# Design review: a nanobody against a Pseudomonas DUF3305 protein

The target is a DUF3305 domain-containing protein from Pseudomonas.

Target sequence: MKKLEFELQPLRVPSDWTITINNLYEIELTPETAHWFSSSVLLGGARQSTGYCFDSRVEPEGDPKGEFVVEFLTIKYDRKGEPIGDSAKTLEIFRTTCKKKYIEKIEQYMREN

Starting nanobody, numbered sequentially along the chain: EVQLVESGGGLVQPGGSLTLSCAASGSSISTAYMAWYRQAPGKKRELVAGITFYGRTSYMDSVKGRFTISRDNAKNSVYLQMNSLRAEDTAVYYCTAVVPYAGTGETEDYWGQGTLVTVSS

Computed backbone of the complex, before any changes:
């Protein structure tokens, strides 16, 4: 058992996507749970074969009235498969106060890209 | 797996500066999300700063403009430059690495033993 009191949020992740960071738990954003949403990256993922990736957070960090913010972007990799610093290019920034829409948008992005 | 060793902590006066270092061994951290957490006695652990594998950084509000996280993948290391230190920055600082499991949505977290920063006159 991990040291955490809650389970991670179930996600539909296609087989060639990697979740690069996961601080998203199966809880709602409320005043009582807000500190669980204070991570500077809440959920992030990458598909190396295409260069598509995303990261997300709540803004303001840990605010029970905050927005889920997702940045969808591309990065480039070198011949050794290492990510190239400063290659990131933003495709879209998506904002919502609804956790369900936030998850659905991310899952749709992974499915389509 | 990955082992993380922090260094650079110590006693510093308010307004001073410190650089924390985190040396990783066992595996490359070039694809990992790296972060610094801190925990003061009697308080909950809090995320201070993070850096994605592609170099984007983020910070808790109280340290923005004062702290800078950076990574040097060639040295398999992560750094936290702390400037304009305040008494409330006193804590044990932990380096963390988040390594993903492909296709599952699960990750594996690695933690160092911590380095103590004390800001006191």
């Amino acid at each position: 058992m991990k040291k955490l009191e809650f389970e991670l949020q179930p996600l539909r992740v296609p087989s060639d996507w990697t979740i690069t960071i996961n601080n998203l738990y199966e809880i709602e954003l409320t005043p009582e749970t807000a500190h669980w949403f204070s991570s500077s990256v809440l959920l992030g993922g990458a598909r190396q074969s295409t260069g598509y990736c995303f990261d997300s957070r709540v803004e303001p960090e840990g605010d029970p009235k905050g927005e889920f913010v997702v940045e969808f972007l591309t990065i480039k990799y070198d011949r050794k498969g290492e990510p190239i610093g400063d290659s990131a290019k933003t495709l879209e920034i998506f904002r919502t106060t609804c956790k369900k829409k936030y998850i659905e948008k991310i899952e749709q992005y992974m499915r389509e890209n | 797996e990955v082992q993380l060793v922090e260094s650079g902590g110590g006693l510093v006066q308010p307004g001073g500066s410190l650089t924390l270092s985190c040396a990783a061994s066992g595996s490359s951290i070039s694809t990992a999300y790296m972060a610094w957490y801190r925990q003061a006695p009697g308080k909950k652990r809090e995320l201070v700063a993070g850096i994605t594998f592609y170099g984007r950084t983020s910070y808790m509000d109280s340290v923005k403009g004062r702290f800078t996280i950076s990574r040097d993948n060639a040295k398999n290391s992560v750094y936290l430059q702390m400037n304009s230190l305040r008494a409330e920055d006193t804590a044990v600082y932990y380096c963390t690495a988040v390594v993903p499991y492909a296709g599952t949505g699960e990750t594996e977290d690695y933690w160092g033993q911590g380095t103590l920063v004390t800001v006191s006159s």

All structures and binding outcomes here are computed predictions, not measurements.

## Design 1: Y33S

The Y33S variant is predicted to engage the target less strongly than the starting nanobody, which serves as the reference. In CDR1, Y33 rests against target I21 and V41 and hydrogen-bonds to target S40. With serine there, no reliable pose emerges. Serine keeps a hydroxyl, but probably lacks the reach and surface to replace the ring. Y33 stays.

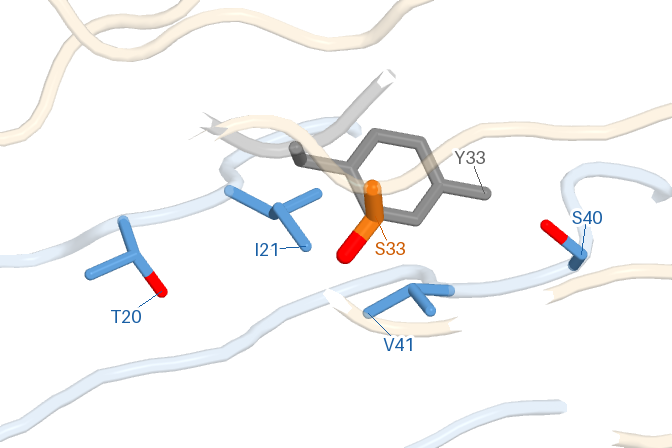
Y33S beside target T20, I21, S40 and V41, with the old side chain in gray, the new one in orange and target residues in blue. Only one of the repeated predictions is pictured each time, with dashes for its possible hydrogen bonds; the description keeps to bonds found in a majority of the models.

## Design 2: F53E and P100Q

Where F53E and P100Q are made, predicted affinity slips. F53 in CDR2 lies among target T20, A46, I75 and P83, while P100 in CDR3 meets target T18 and T20. The variant cannot be placed with confidence. A carboxylate is likely a poor match for the largely nonpolar patch around F53, though losing the rigid proline may also matter. Neither mutation is kept.

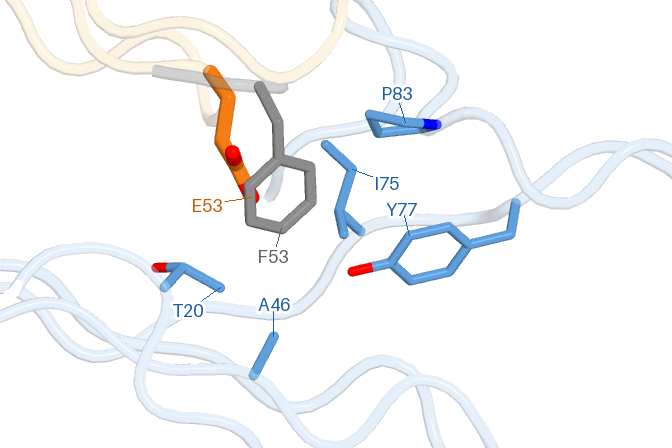
F53E with target T20, A46, I75, Y77 and P83.

## Design 3: R56Y and Y59W

Once R56Y and Y59W are made in CDR2, the modelled interaction is undermined. R56 forms a salt bridge with target E71, whereas Y59 has no consistent partner. The variant's binding geometry is uncertain. Removing the positive charge opposite E71 is a plausible cause, but the bulky tryptophan could contribute. Both mutations are dropped.

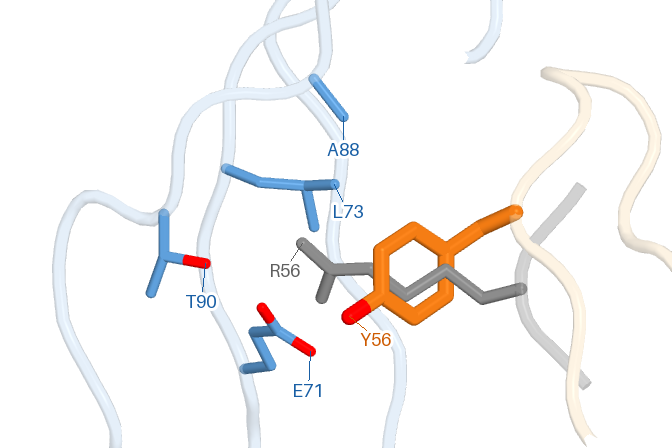
R56Y with target E71, L73, A88 and T90.

## Design 4: F53E and E106K

When F53E and E106K are applied, binding is expected to weaken. F53 again gives up its ring, and the charge reversal falls on a CDR3 residue that only grazes target L8. No dependable pose results. The mutation shared with design 2 casts suspicion on glutamate at binder position 53, although neither design tests it alone. The reference is unchanged.

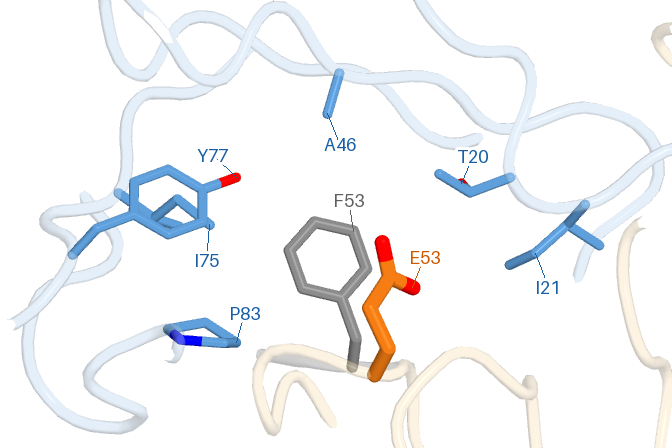
F53E with target T20, I21, A46, I75, Y77 and P83.

## Design 5: G103F

The G103F variant is predicted to engage the target about as strongly as the reference. G103 in CDR3 makes a backbone-to-backbone hydrogen bond with target W17. Phenylalanine loses it and finds no lasting contact, while binder T107 gains packing against target N22. The bond appears either dispensable or offset by that gain. G103F is not carried forward.

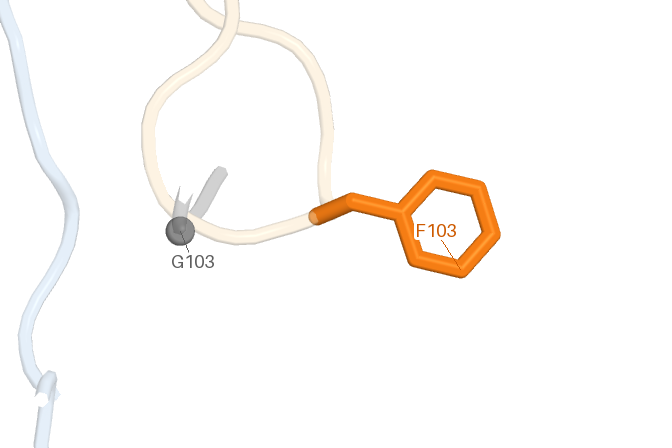
G103F, with the old binder laid onto the new pose and no target residue near enough to draw.

## Design 6: S58F and E106R

Where S58F and E106R are made, predicted affinity climbs. In CDR2, position 58 trades a hydrogen bond to target S40 for packing against S40 and V41, and binder Y33 loses its contacts with those residues. R106 only brushes target I19, much as E106 brushed L8.

Covering the target's valine with an aromatic ring is the more visible explanation, but the two mutations are not tested separately. This design becomes the reference.

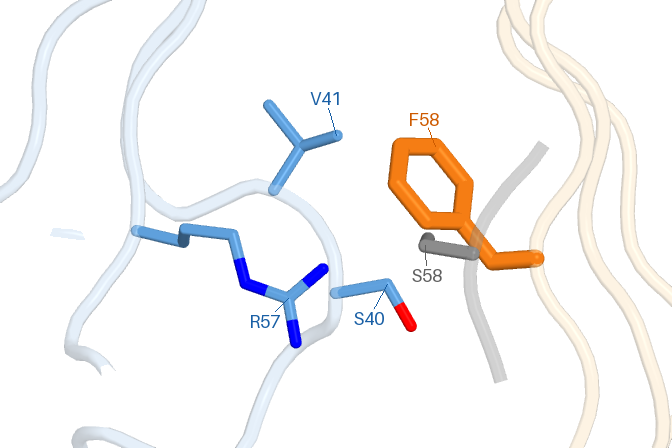
S58F with target S40, V41 and R57.

## Design 7: Y54F and F58S

Once Y54F and F58S are made, the computed interaction is weakened. Y54 in CDR2 hydrogen-bonds to target D55 and lies against target L73 and I75. Phenylalanine touches the same residues but has no hydroxyl to donate. Binder S58 and Y33 regain their hydrogen bonds to target S40, and binder F53 adds contact with target C53.

These gains apparently fail to offset the loss of the hydroxyl at 54, the ring at 58, or both. The reference stands.

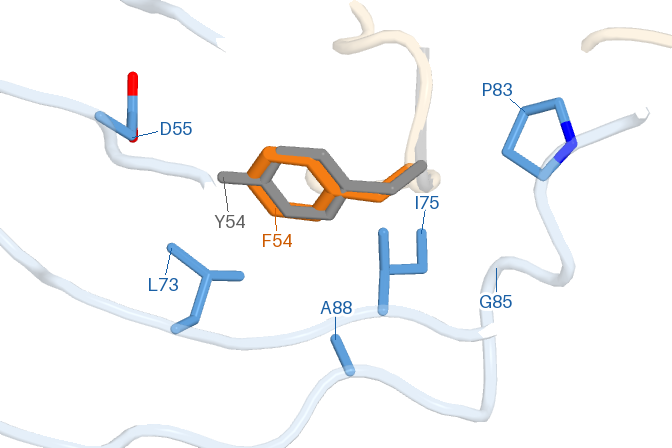
Y54F with target D55, L73, I75, P83, G85 and A88.

## Design 8: Y54D

When Y54D is applied, binding is expected to weaken sharply. The variant has no well-defined position on the target. Aspartate removes the ring that covers target L73 and I75 and would bring a negative charge near target D55, so lost packing and repulsion are both plausible. Y54 stays.

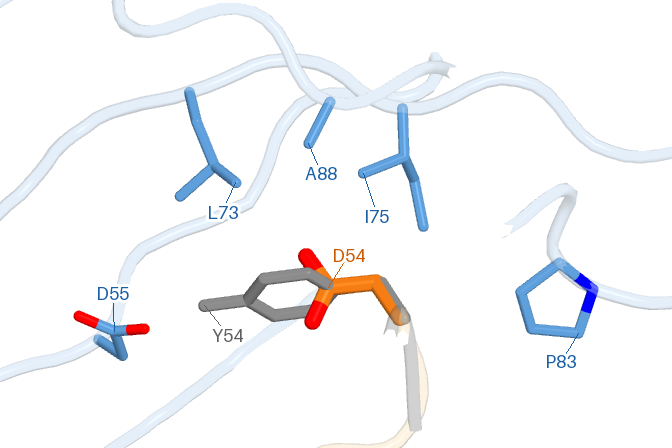
Y54D, laid onto the reference pose, with target D55, L73, I75, P83 and A88.

## Design 9: Y54L

The Y54L variant is predicted to engage the target far less strongly than the reference. Here too the pose is unresolved. Leucine is neutral and hydrophobic, so repulsion alone cannot account for this position's sensitivity. Together with designs 7 and 8, the result suggests that the site prefers a flat ring over target L73 and I75, probably with a hydroxyl reaching D55. The mutation is discarded.

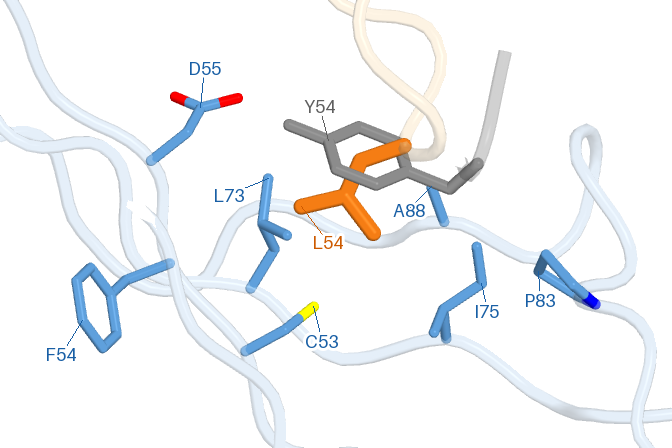
Y54L with target C53, F54, D55, L73 and I75.

## Design 10: F58S and T107V

Where F58S and T107V are made, modelled affinity falls. Position 58 exchanges its packing on target S40 and V41 for a hydrogen bond to S40, which binder Y33 also regains. In CDR3, V107 keeps threonine's contact with target I21 and adds N22.

Both designs that undo F58 lose ground, which supports a role for the ring, though each carries a second mutation. Design 6 remains the reference.

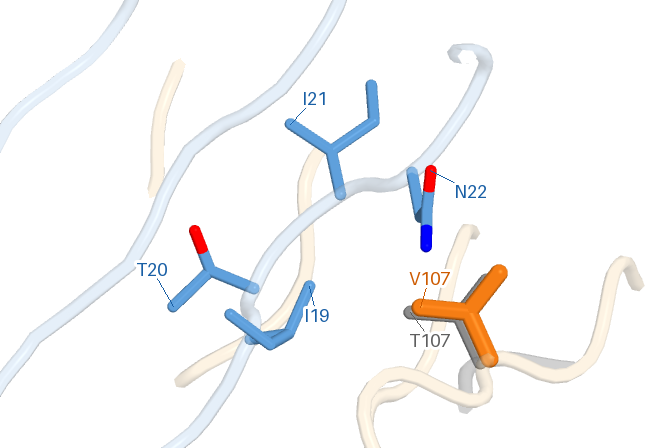
T107V with target I19, T20, I21 and N22.

## Design 11: D109N

Once D109N is made, the predicted interaction is essentially preserved. Neither aspartate nor asparagine at this CDR3 position holds a contact with the target, although binder Y33 recovers its packing on target V41. The charge seems to matter little in this setting, and the reference keeps D109.

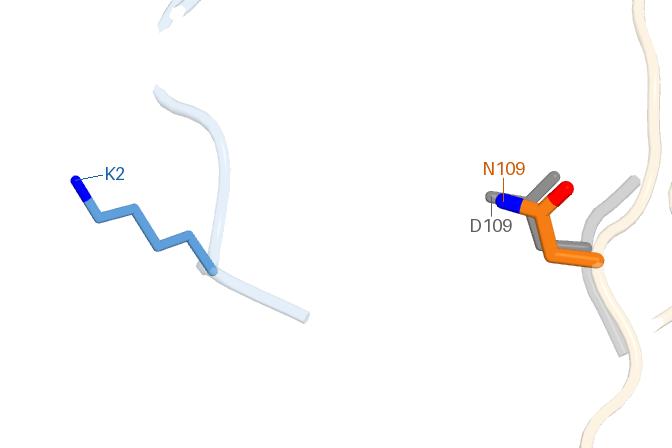
D109N with target K2.

## Design 12: G105L

When G105L is applied, binding is expected to strengthen greatly. G105 in CDR3 offers only a backbone hydrogen bond to target N22. Leucine retains that bond and extends onto P10 and L11 in a target loop, while binder Y33 gains packing against target T20 and V41.

The likely benefit is that leucine buries nonpolar surface that glycine cannot reach, without sacrificing the backbone interaction. This design becomes the reference.

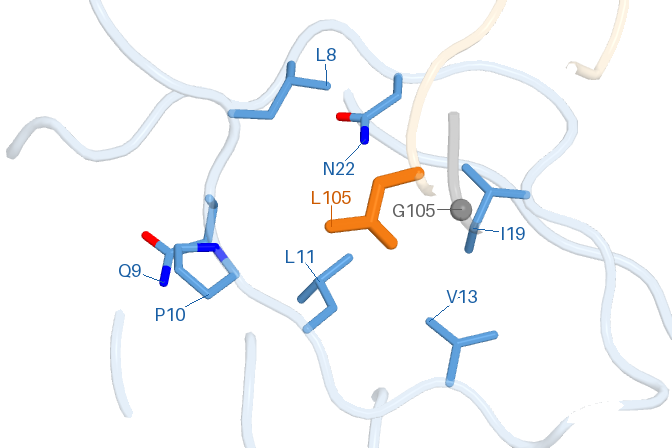
G105L with target L8, Q9, P10, L11, V13, I19 and N22.

## Design 13: S30M

The S30M variant is predicted to bind about as strongly as the reference. S30 in CDR1 hydrogen-bonds to target E82, whereas methionine lies along target G81 and E82. Polar contact and packing seem to be an even trade at this loop, or else neither contributes much. S30 stays.

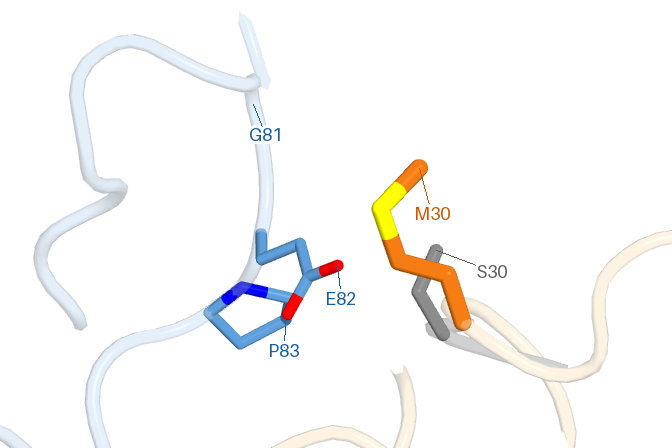
S30M with target G81, E82 and P83.

## Design 14: T31L

Where T31L is made, computed affinity stays roughly level. T31 in CDR1 has no stable contact in the reference, and leucine only skims target T20 and Y77. Unlike L105, it probably buries too little surface to help. The mutation is not kept.

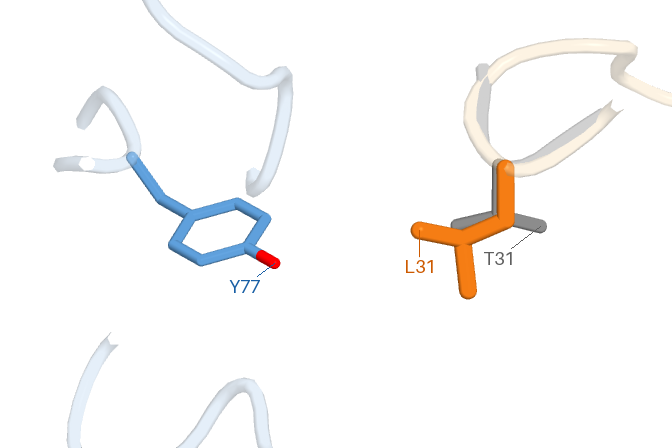
T31L with target Y77.

## Design 15: A32N and D109N

Once A32N and D109N are made, the modelled interaction is strengthened. Neither position 32 in CDR1 nor position 109 in CDR3 consistently touches the target, before or after. The gains appear elsewhere: binder T31 meets target P83, binder Y54 meets target C53, and binder T107 hydrogen-bonds to the backbone of target N22.

D109N alone is neutral in design 11, which points toward A32N or the combination, although that test lacks L105. A shift in loop conformation is possible, but direct contacts do not explain the result. Both mutations enter the new reference.

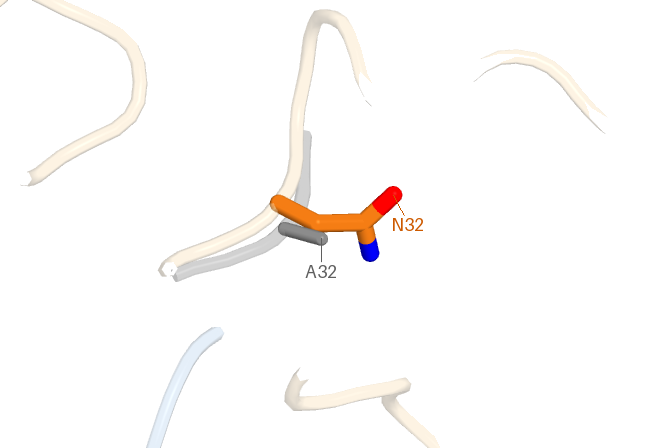
A32N, with no target residue near enough to draw.

## Design 16: T107S

When T107S is applied, the hold on the target is expected to weaken. T107 sits against target I21 and hydrogen-bonds to the backbone of N22, and serine keeps neither contact. Binder F53 also loses target T20, and binder Y54 loses target C53. Binder R106 gains a salt bridge to target E7 and packing on L8, apparently without making up the difference.

Threonine's methyl group probably supplies packing while helping to orient the hydroxyl. T107 stays.

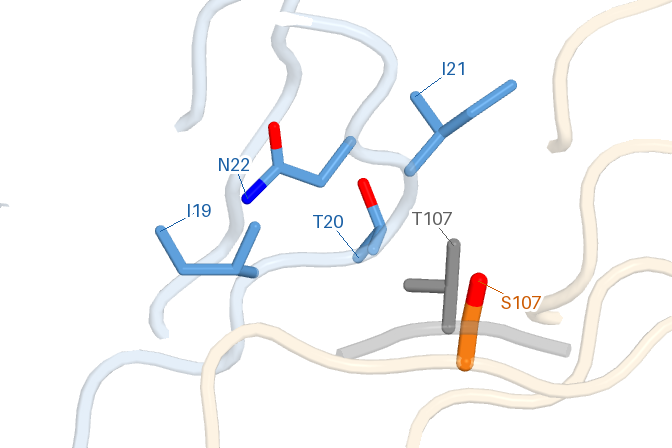
T107S with target I19, T20, I21 and N22.

## Design 17: Y33F and F53L

The variant with Y33F and F53L is predicted to engage the target about as strongly as the reference. F33 preserves the packing on target I21 and V41, so the hydroxyl appears unnecessary here. L53 keeps target P83 and reaches Y77, but leaves T20, A46 and I75.

Elsewhere, binder Y54 gains a hydrogen bond to the backbone of target F54, and binder R56 settles against target D55 and E71, while binder T107 loses its bond to target N22. These changes may roughly cancel. Neither mutation is adopted.

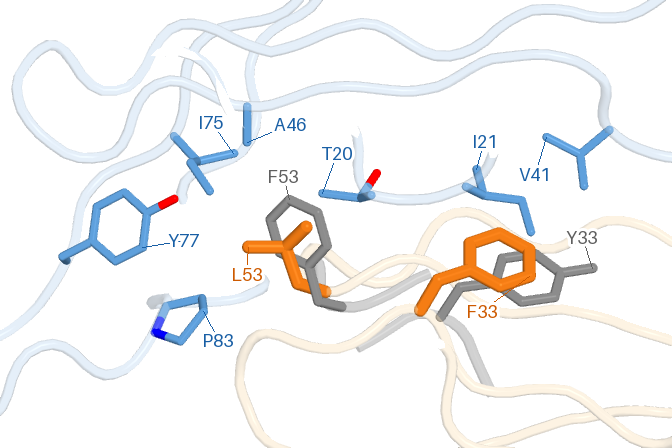
F53L and Y33F with target T20, I21, V41, A46, I75, Y77 and P83.

## Design 18: Y33F and F53Y

Where Y33F and F53Y are made, predicted affinity drops steeply. F33 again covers target I21 and V41. Y53 touches target A46, Y77 and P83 and hydrogen-bonds to Y77, but loses T20 and I75. Binder T31 leaves target P83 and binder T107 loses its bond to target N22. New packing appears from binder R56 to target D55 and L73, and from binder F58 to target D55.

This design differs from design 17 only at position 53, which implicates the tyrosine. Its hydroxyl may be hard to accommodate in the largely nonpolar patch, displacing the ring even though it finds a partner. The reference is unchanged.

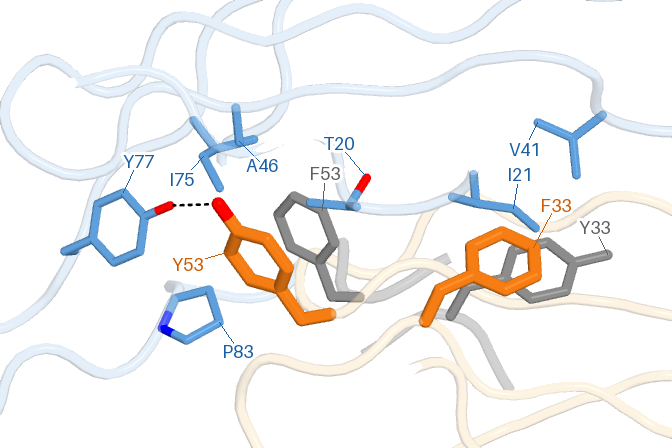
F53Y and Y33F with target T20, I21, V41, A46, I75, Y77 and P83.

## What this target wants from a binder

The best design overall is design 15, which carries A32N, S58F, G105L, E106R and D109N. It is predicted to bind far better than the starting nanobody, and its interface is modelled with confidence.

Final sequence: EVQLVESGGGLVQPGGSLTLSCAASGSSISTNYMAWYRQAPGKKRELVAGITFYGRTFYMDSVKGRFTISRDNAKNSVYLQMNSLRAEDTAVYYCTAVVPYAGTLRTENYWGQGTLVTVSS

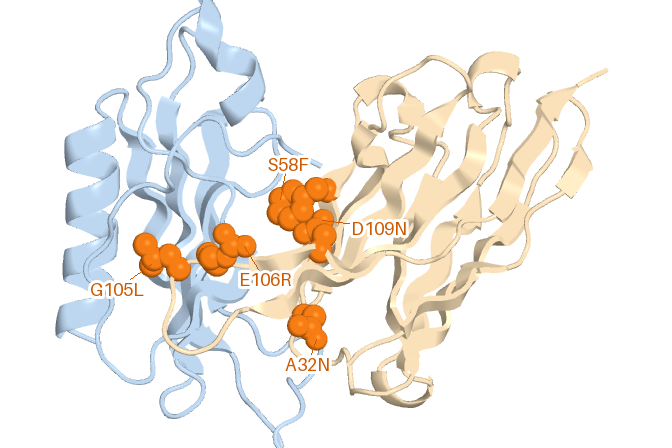
The whole final complex, with the target in pale blue, the binder in pale orange and the side chains that differ from the start as orange spheres.

In CDR2, the predictions favor tyrosine at 54, pairing with target D55 while covering C53, L73 and I75. Position 53 suits a nonpolar side chain: phenylalanine fits among target T20, A46, I75 and P83, and leucine is tolerated alongside Y33F. Arginine at 56 opposite target E71 and phenylalanine at 58 over target S40 and V41 also appear favorable, though that evidence comes from paired mutations.

In the other loops, they favor an aromatic ring at 33 against target I21 and V41, leucine at 105 reaching target P10 and L11, and threonine at 107 beside target I21 and N22. G105L gives the clearest predicted gain from a single mutation. N32 and N109 are worth keeping together, although their role is unexplained, while binder positions 30, 31 and 103 tolerate the larger side chains tried without benefit.

The predictions argue against serine at binder positions 33 and 107, aspartate or leucine at 54, and tyrosine or, less certainly, glutamate at 53. Overall, they favor covering more of the target's nonpolar surface while preserving the polar contacts to its N22, D55 and E71.